The target is a DUF1904 family protein from Catenovulum.

Target sequence: MPHLRLYAVPEEAAVAASETLLPKLAEIVDCPLDYFTLQLVNSTFYSAGKKVCGEPYIDVHWFAREQAVQDKFAACVQEFFLPYFSGQDITCVFTTLEGKDYYENGVHY

Starting nanobody, numbered sequentially along the chain: EVQLVESGGGLVQAGGSLRLSCVASGIDRGLHLVAWYRQPPGNERDWVATIRGDRLYYADSVKGRFTVSRDNAKNTLYLQMNSLEPEDTATYYCWDEVDNIWGQGTLVTVSS

All structures and binding effects here are computed, and it would take experiments to confirm them.

## Step 1: Leu33Tyr

The binder's Leu33, in CDR1, rests against target Met1, Phe63 and Tyr109. With tyrosine in its place, predicted binding is reduced. The variant cannot be placed reliably on the target, so its contacts are unknown, though the ring may be too bulky. The starting design remains the template, which changes only when a substitution improves on it.

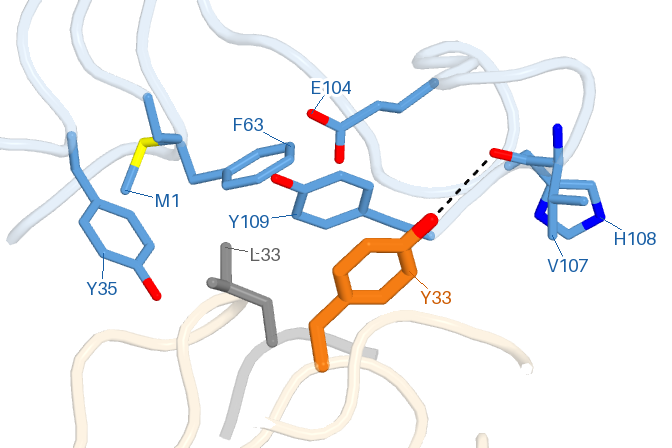
Leu33Tyr, with the old side chain in gray, the new one in orange and target residues including Met1, Phe63 and Tyr109 in blue. Dashes in these pictures mark polar contacts in a single prediction; the text follows the consensus of the predictions, so the two can differ.

## Step 2: Trp95Tyr

In the binder's CDR3, Trp95 lies against target Arg65. Substituting tyrosine improves the modelled interface. Tyr95 keeps that contact and adds a hydrogen bond to Arg65, while binder Glu97 gains contact with target Tyr35. A ring that both supports the arginine and bonds to it probably explains the gain. Tyr95 joins the template.

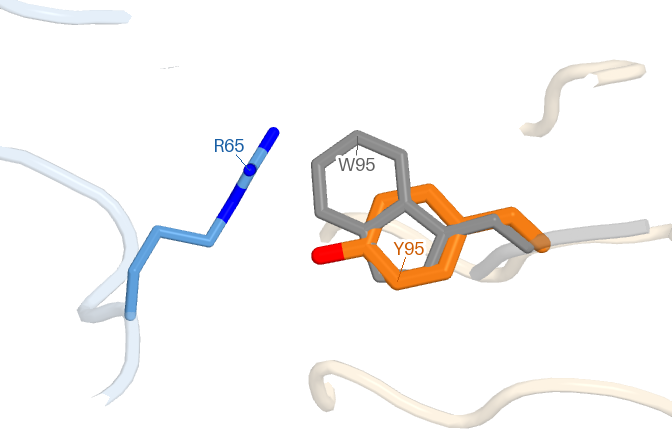
Trp95Tyr beside target Arg65.

## Step 3: His32Asn

Asparagine replaces the binder's His32, a CDR1 residue touching target Tyr109. Predicted binding is essentially unchanged. Asn32 touches the same tyrosine, which suggests that this contact does not require a ring. The template keeps histidine.

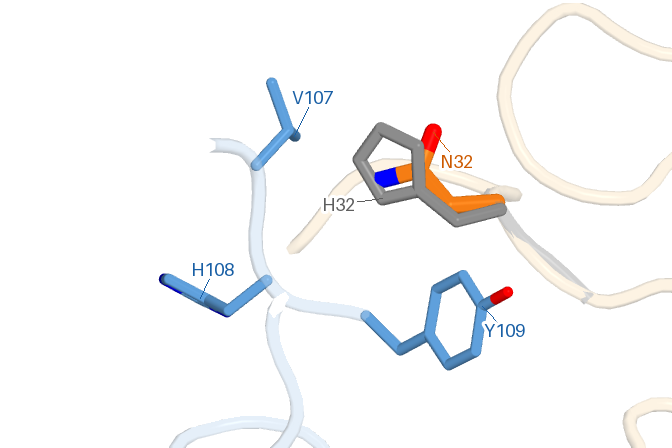
His32Asn with target Val107, His108 and Tyr109.

## Step 4: Leu33Ile

Binder Leu33, in contact with target Met1, Phe63 and Tyr109, becomes its isomer isoleucine. The two perform about equally in silico. Ile33 holds on to Met1 and Tyr109 and exchanges Phe63 for target Tyr35, apparently an even trade of hydrophobic contacts. Leucine stays.

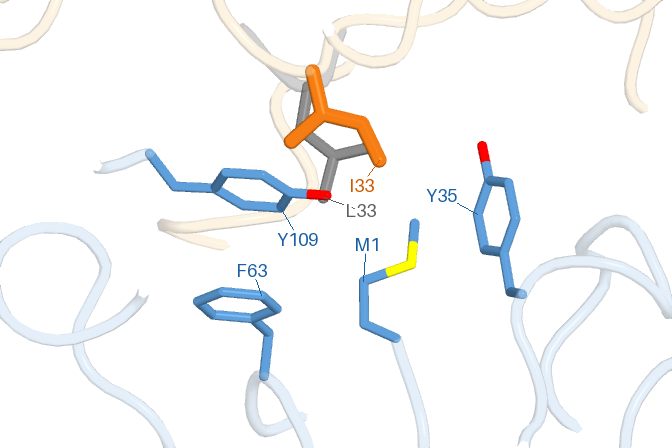
Leu33Ile among target Met1, Tyr35, Phe63 and Tyr109.

## Step 5: Thr50Trp

Thr50, in the binder's CDR2, touches target Tyr35 and forms a hydrogen bond with it. Tryptophan here is predicted to improve binding greatly.

The hydrogen bond goes, but the indole covers both Pro32 and Tyr35 of the target. Nearby, binder Leu33 reaches Tyr35 and binder Trp47 reaches target Cys31. The broader nonpolar contact seems to outweigh several costs: binder Tyr37 and Glu97 lose their packing against target Asp30 and Tyr35, respectively, and binder Asp46 comes near the similarly charged Asp30. Trp50 is carried forward.

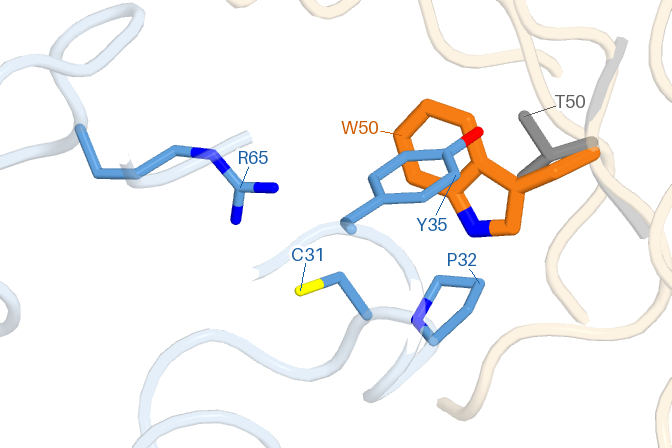
Thr50Trp with target Cys31, Pro32, Tyr35 and Arg65.

## Step 6: Leu33Trp

Binder Leu33 now meets target Met1, Tyr35, Phe63 and Tyr109. When it becomes tryptophan, the modelled interface deteriorates sharply. Trp33 reaches target Tyr102 but loses Tyr35. Together with the tyrosine result, this suggests a site that fits a medium aliphatic side chain better than a large ring.

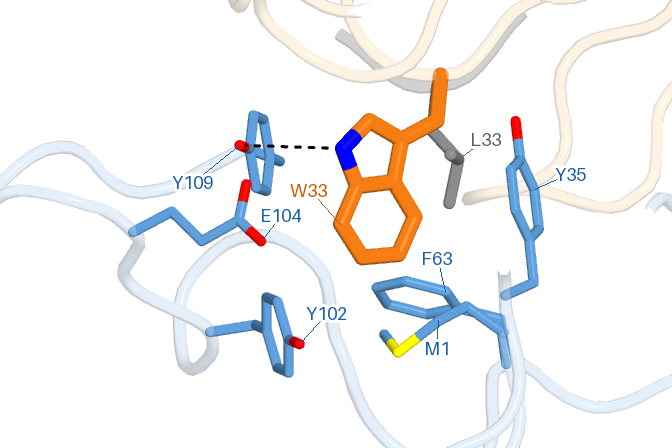
Leu33Trp amid target residues including Met1, Tyr35, Phe63, Tyr102 and Tyr109.

## Step 7: Ile51Trp

This step puts tryptophan at the binder's Ile51, a CDR2 residue that only grazes target Tyr35. The variant underperforms the template in silico. Trp51 adds no real contact, and the salt bridge between binder Arg55 and target Glu104 disappears. The extra bulk may disturb the loop.

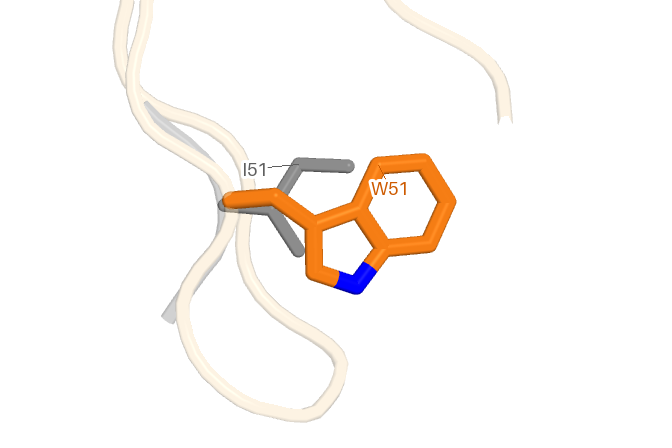
Ile51Trp, with no target residue near enough to be drawn.

## Step 8: Asn100Pro

In the template, Asn100 of CDR3 forms a hydrogen bond with target Glu66. A change to proline is expected to hurt binding. Pro100 merely brushes target Ala64, and binder Val98 loses contact with target Phe63. Both the missing hydrogen bond and proline's constrained backbone could contribute.

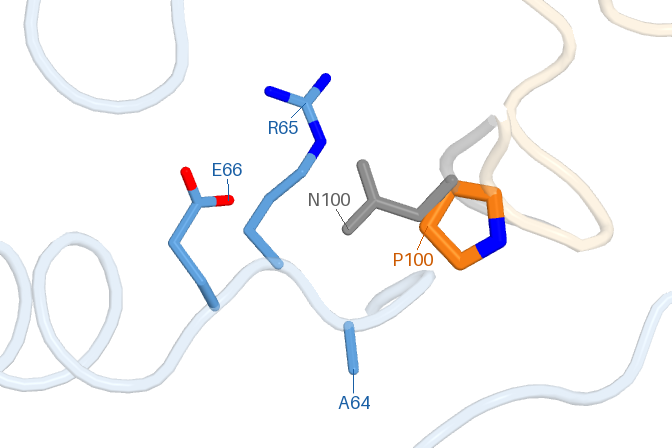
Asn100Pro near target Ala64, Arg65 and Glu66.

## Step 9: Tyr95Arg

Arginine takes the place of binder Tyr95, which leans on target Arg65 and hydrogen-bonds to it. Predicted binding is strongly reduced. Arg95 bonds to the backbone of target Asp30 but brings a positive charge close to Arg65, making repulsion a likely cause. Binder Trp47 also loses its contacts with target Asp30 and Cys31.

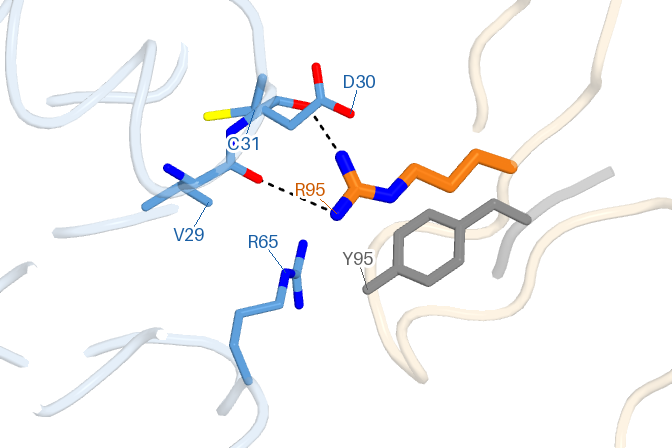
Tyr95Arg with target Val29, Asp30, Cys31 and Arg65.

## Step 10: Asn100Asp

Binder Asn100, the hydrogen-bond partner of target Glu66, becomes aspartate. This substitution is predicted to impair binding. Asp100 touches target Arg65 but no longer bonds to Glu66. Asparagine's amide can donate a hydrogen bond, which neither aspartate nor proline can match, and that may account for both results.

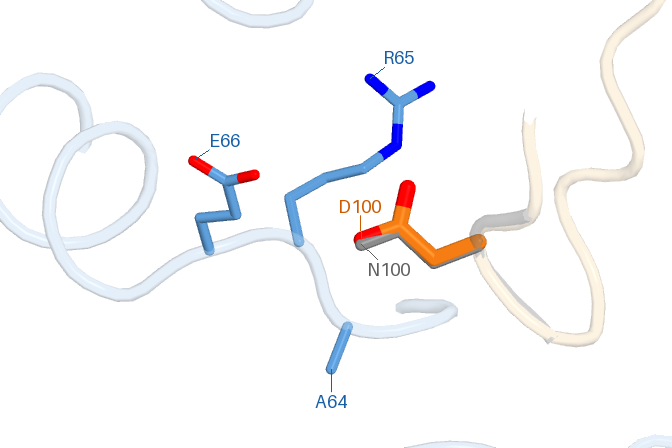
Asn100Asp alongside target Ala64, Arg65 and Glu66.

## Step 11: Arg29Phe

The binder's Arg29, in CDR1, makes only glancing contact with target Tyr109. With phenylalanine there, the design underperforms by a wide margin in silico. Phe29 finds no stable partner on the target. Binder Leu31 takes over from His32 against Tyr109, and binder Leu33 loses target Tyr35. The effect therefore looks indirect, perhaps arising from a rearranged CDR1.

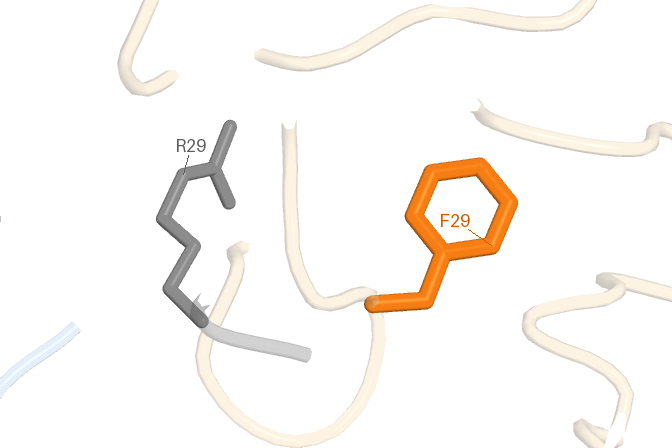
Arg29Phe, with the old binder overlaid on the new pose and no target residue close enough to show.

## Step 12: Arg52Val

Arg52, in the binder's CDR2, touches target Met1 and Tyr35 and forms a salt bridge with target Glu104. On substitution with valine, predicted binding is improved.

Val52 gives up the salt bridge but keeps both other contacts. New hydrogen bonds link binder His32 to the backbone of target His108, and the backbone of binder Gly53 to target Tyr109. Binder Glu97 also regains its packing against Tyr35. A compact hydrophobic side chain may let the neighboring loops settle closer to the target. Val52 enters the template.

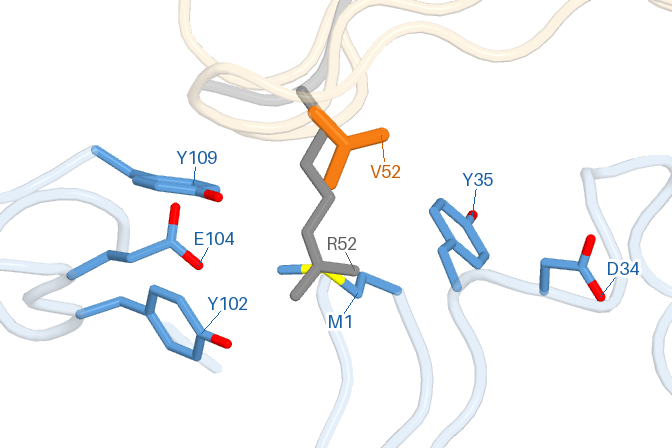
Arg52Val with target residues including Met1, Tyr35, Glu104 and Tyr109.

## Step 13: His32Tyr

Binder His32, now bonded to the backbone of target His108 as well as touching Tyr109, is changed to tyrosine. The modelled interface is about as good as before. Tyr32 lacks the hydrogen bond but contacts target Val107 along with Tyr109, which may compensate. His32 is retained.

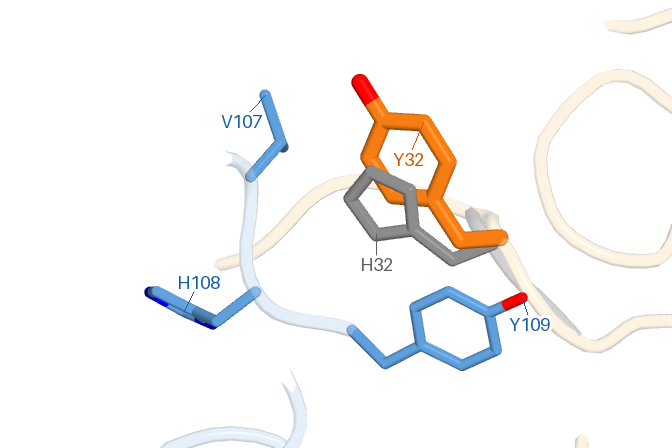
His32Tyr next to target Val107, His108 and Tyr109.

## Step 14: Tyr95Trp

Binder Tyr95, still touching and hydrogen-bonded to target Arg65, reverts to the original tryptophan. The reversal is expected to hurt binding considerably. Trp95 lies against Arg65 without bonding to it, and binder His32 and Glu97 lose their hydrogen bonds to the target backbone. As in step 2, tyrosine is preferred, possibly because its hydroxyl helps to position the wider interface.

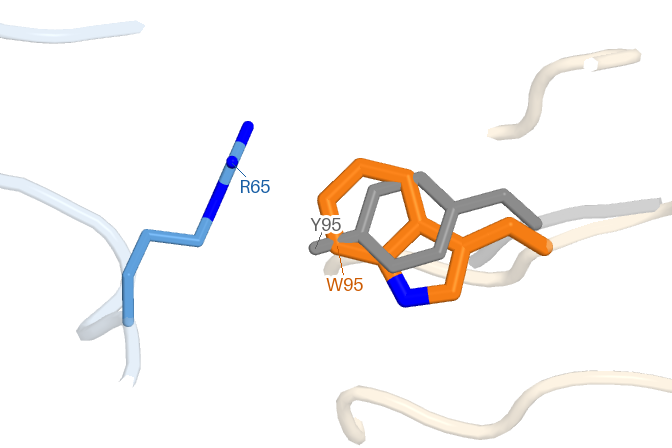
Tyr95Trp next to target Arg65.

## Step 15: Leu33Lys

Lysine is substituted for binder Leu33, which sits among target Met1, Tyr35, Phe63 and Tyr109. Predicted binding is much reduced. Lys33 hydrogen-bonds to Tyr35 but loses Met1, and both hydrogen bonds gained in step 12 vanish. Placing a charge in this largely nonpolar patch probably costs more than the new bond returns.

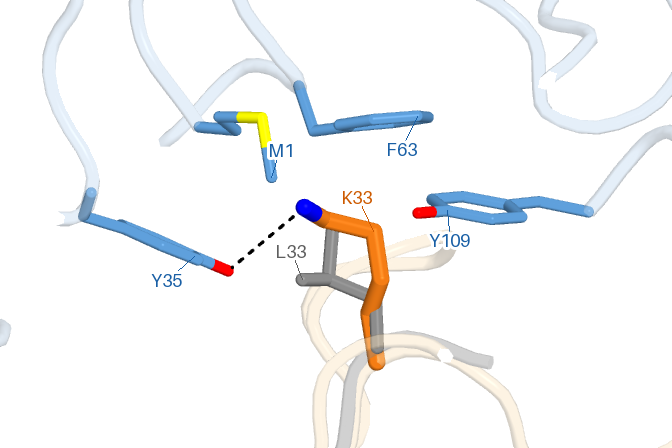
Leu33Lys among target Met1, Tyr35, Phe63 and Tyr109.

## Step 16: Val52Thr

Binder Val52, against target Met1 and Tyr35, becomes threonine, which has a similar shape with a hydroxyl in place of a methyl. The modelled interface deteriorates markedly. Thr52 touches the same residues, yet the hydrogen bonds from binder His32 and Gly53 are lost, as is binder Leu33's contact with Tyr35. Small size alone is evidently not enough, and the hydroxyl may be poorly satisfied here.

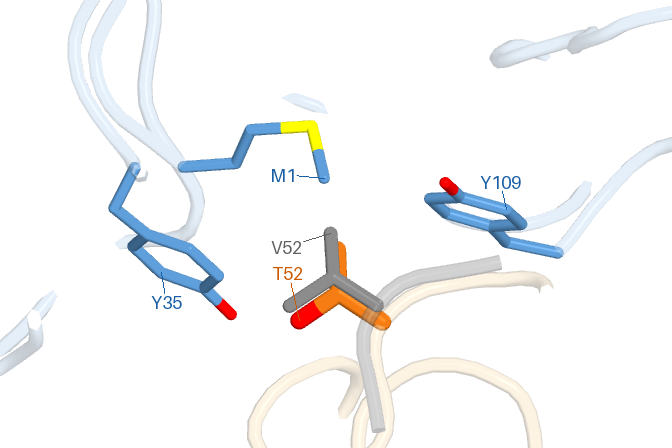
Val52Thr with target Met1, Tyr35 and Tyr109.

## Step 17: Tyr95Gln

Glutamine replaces binder Tyr95, the aromatic hydrogen-bond partner of target Arg65. The change is predicted to impair binding severely. No dependable model of the complex emerges, so contacts cannot explain the result. One possibility is that a flexible polar chain cannot stand in for a hydroxyl held on a rigid ring.

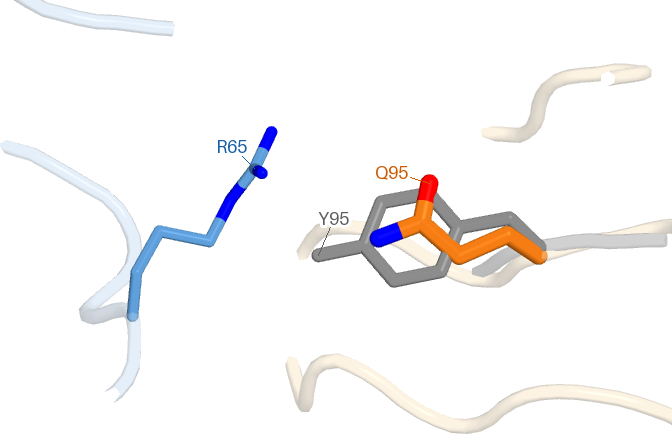
Tyr95Gln near target Arg65, with the variant overlaid on the template's pose.

## Step 18: Tyr57Pro

The binder's Tyr57, in CDR2, spans target Pro32, Asp34 and Tyr35. A proline variant underperforms heavily in silico. Pro57 reaches only Pro32, while binder Glu97 and Val98 lose packing against target Arg65 and Tyr109, respectively. Removing the broad ring is the likely cause, and proline may also distort the backbone.

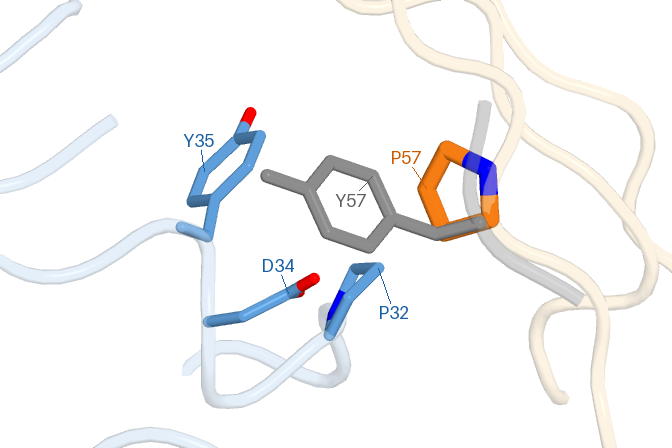
Tyr57Pro facing target Pro32, Asp34 and Tyr35.

## Step 19: Glu97Phe

Phenylalanine replaces Glu97 in the binder's CDR3. The glutamate forms a salt bridge with target Arg65, hydrogen-bonds to target Tyr35 and the Met1 backbone, and touches target Phe63. Predicted binding is greatly reduced.

Phe97 contacts target Val29, Tyr35, Phe63 and Arg65 and makes a backbone hydrogen bond to Arg65, but the salt bridge and the earlier hydrogen bonds are gone. Despite its aromatic neighbors, this position seems to need the polar interactions of a carboxylate.

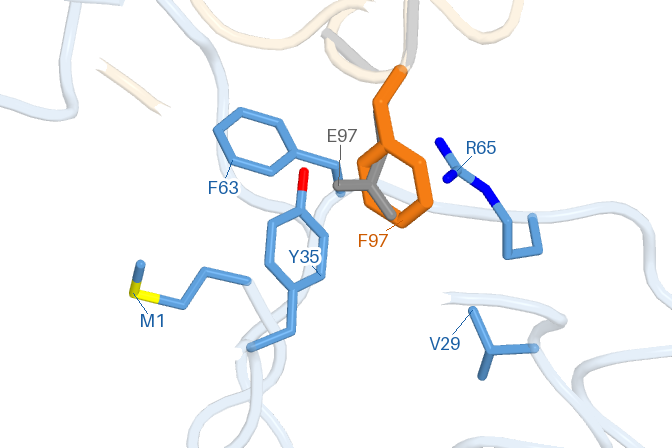
Glu97Phe with target Met1, Val29, Tyr35, Phe63 and Arg65.

## The resulting design

The best design carries Thr50Trp, Arg52Val and Trp95Tyr. Its predicted binding is greatly improved over the starting nanobody, and its interface is modelled with confidence.

Final sequence: EVQLVESGGGLVQAGGSLRLSCVASGIDRGLHLVAWYRQPPGNERDWVAWIVGDRLYYADSVKGRFTVSRDNAKNTLYLQMNSLEPEDTATYYCYDEVDNIWGQGTLVTVSS

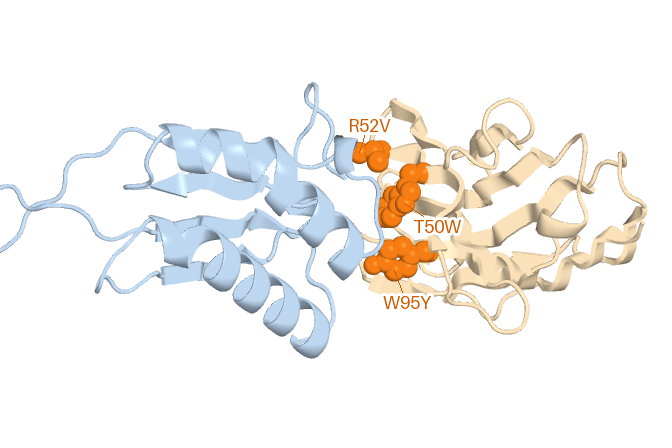
The whole final complex, with the target in pale blue, the binder in pale orange and the side chains that differ from the start as orange spheres.

## What this target wants from a binder

The predictions favor broad aromatic side chains over the target's Pro32 and Tyr35 region, supplied by binder Trp47, Trp50 and Tyr57. Beside target Met1 they favor smaller aliphatic ones: leucine or isoleucine at binder position 33, and valine at 52.

Around target Arg65, the preferred binder residues are Tyr95, for its ring and hydrogen bond, and Glu97, for its salt bridge and bonds to nearby groups. Asparagine is favored at 100, although in the final model it touches Arg65 instead of bonding to Glu66. Binder position 32 is more tolerant, with asparagine and tyrosine each about matching histidine.

The predictions argue against large rings or a positive charge at binder position 33, threonine at 52, arginine or glutamine at 95, phenylalanine at 97, and proline at 57 or 100. They also disfavor the bulky aromatics tried at 29 and 51, where the original residues hardly meet the target but substitutions disturb contacts elsewhere.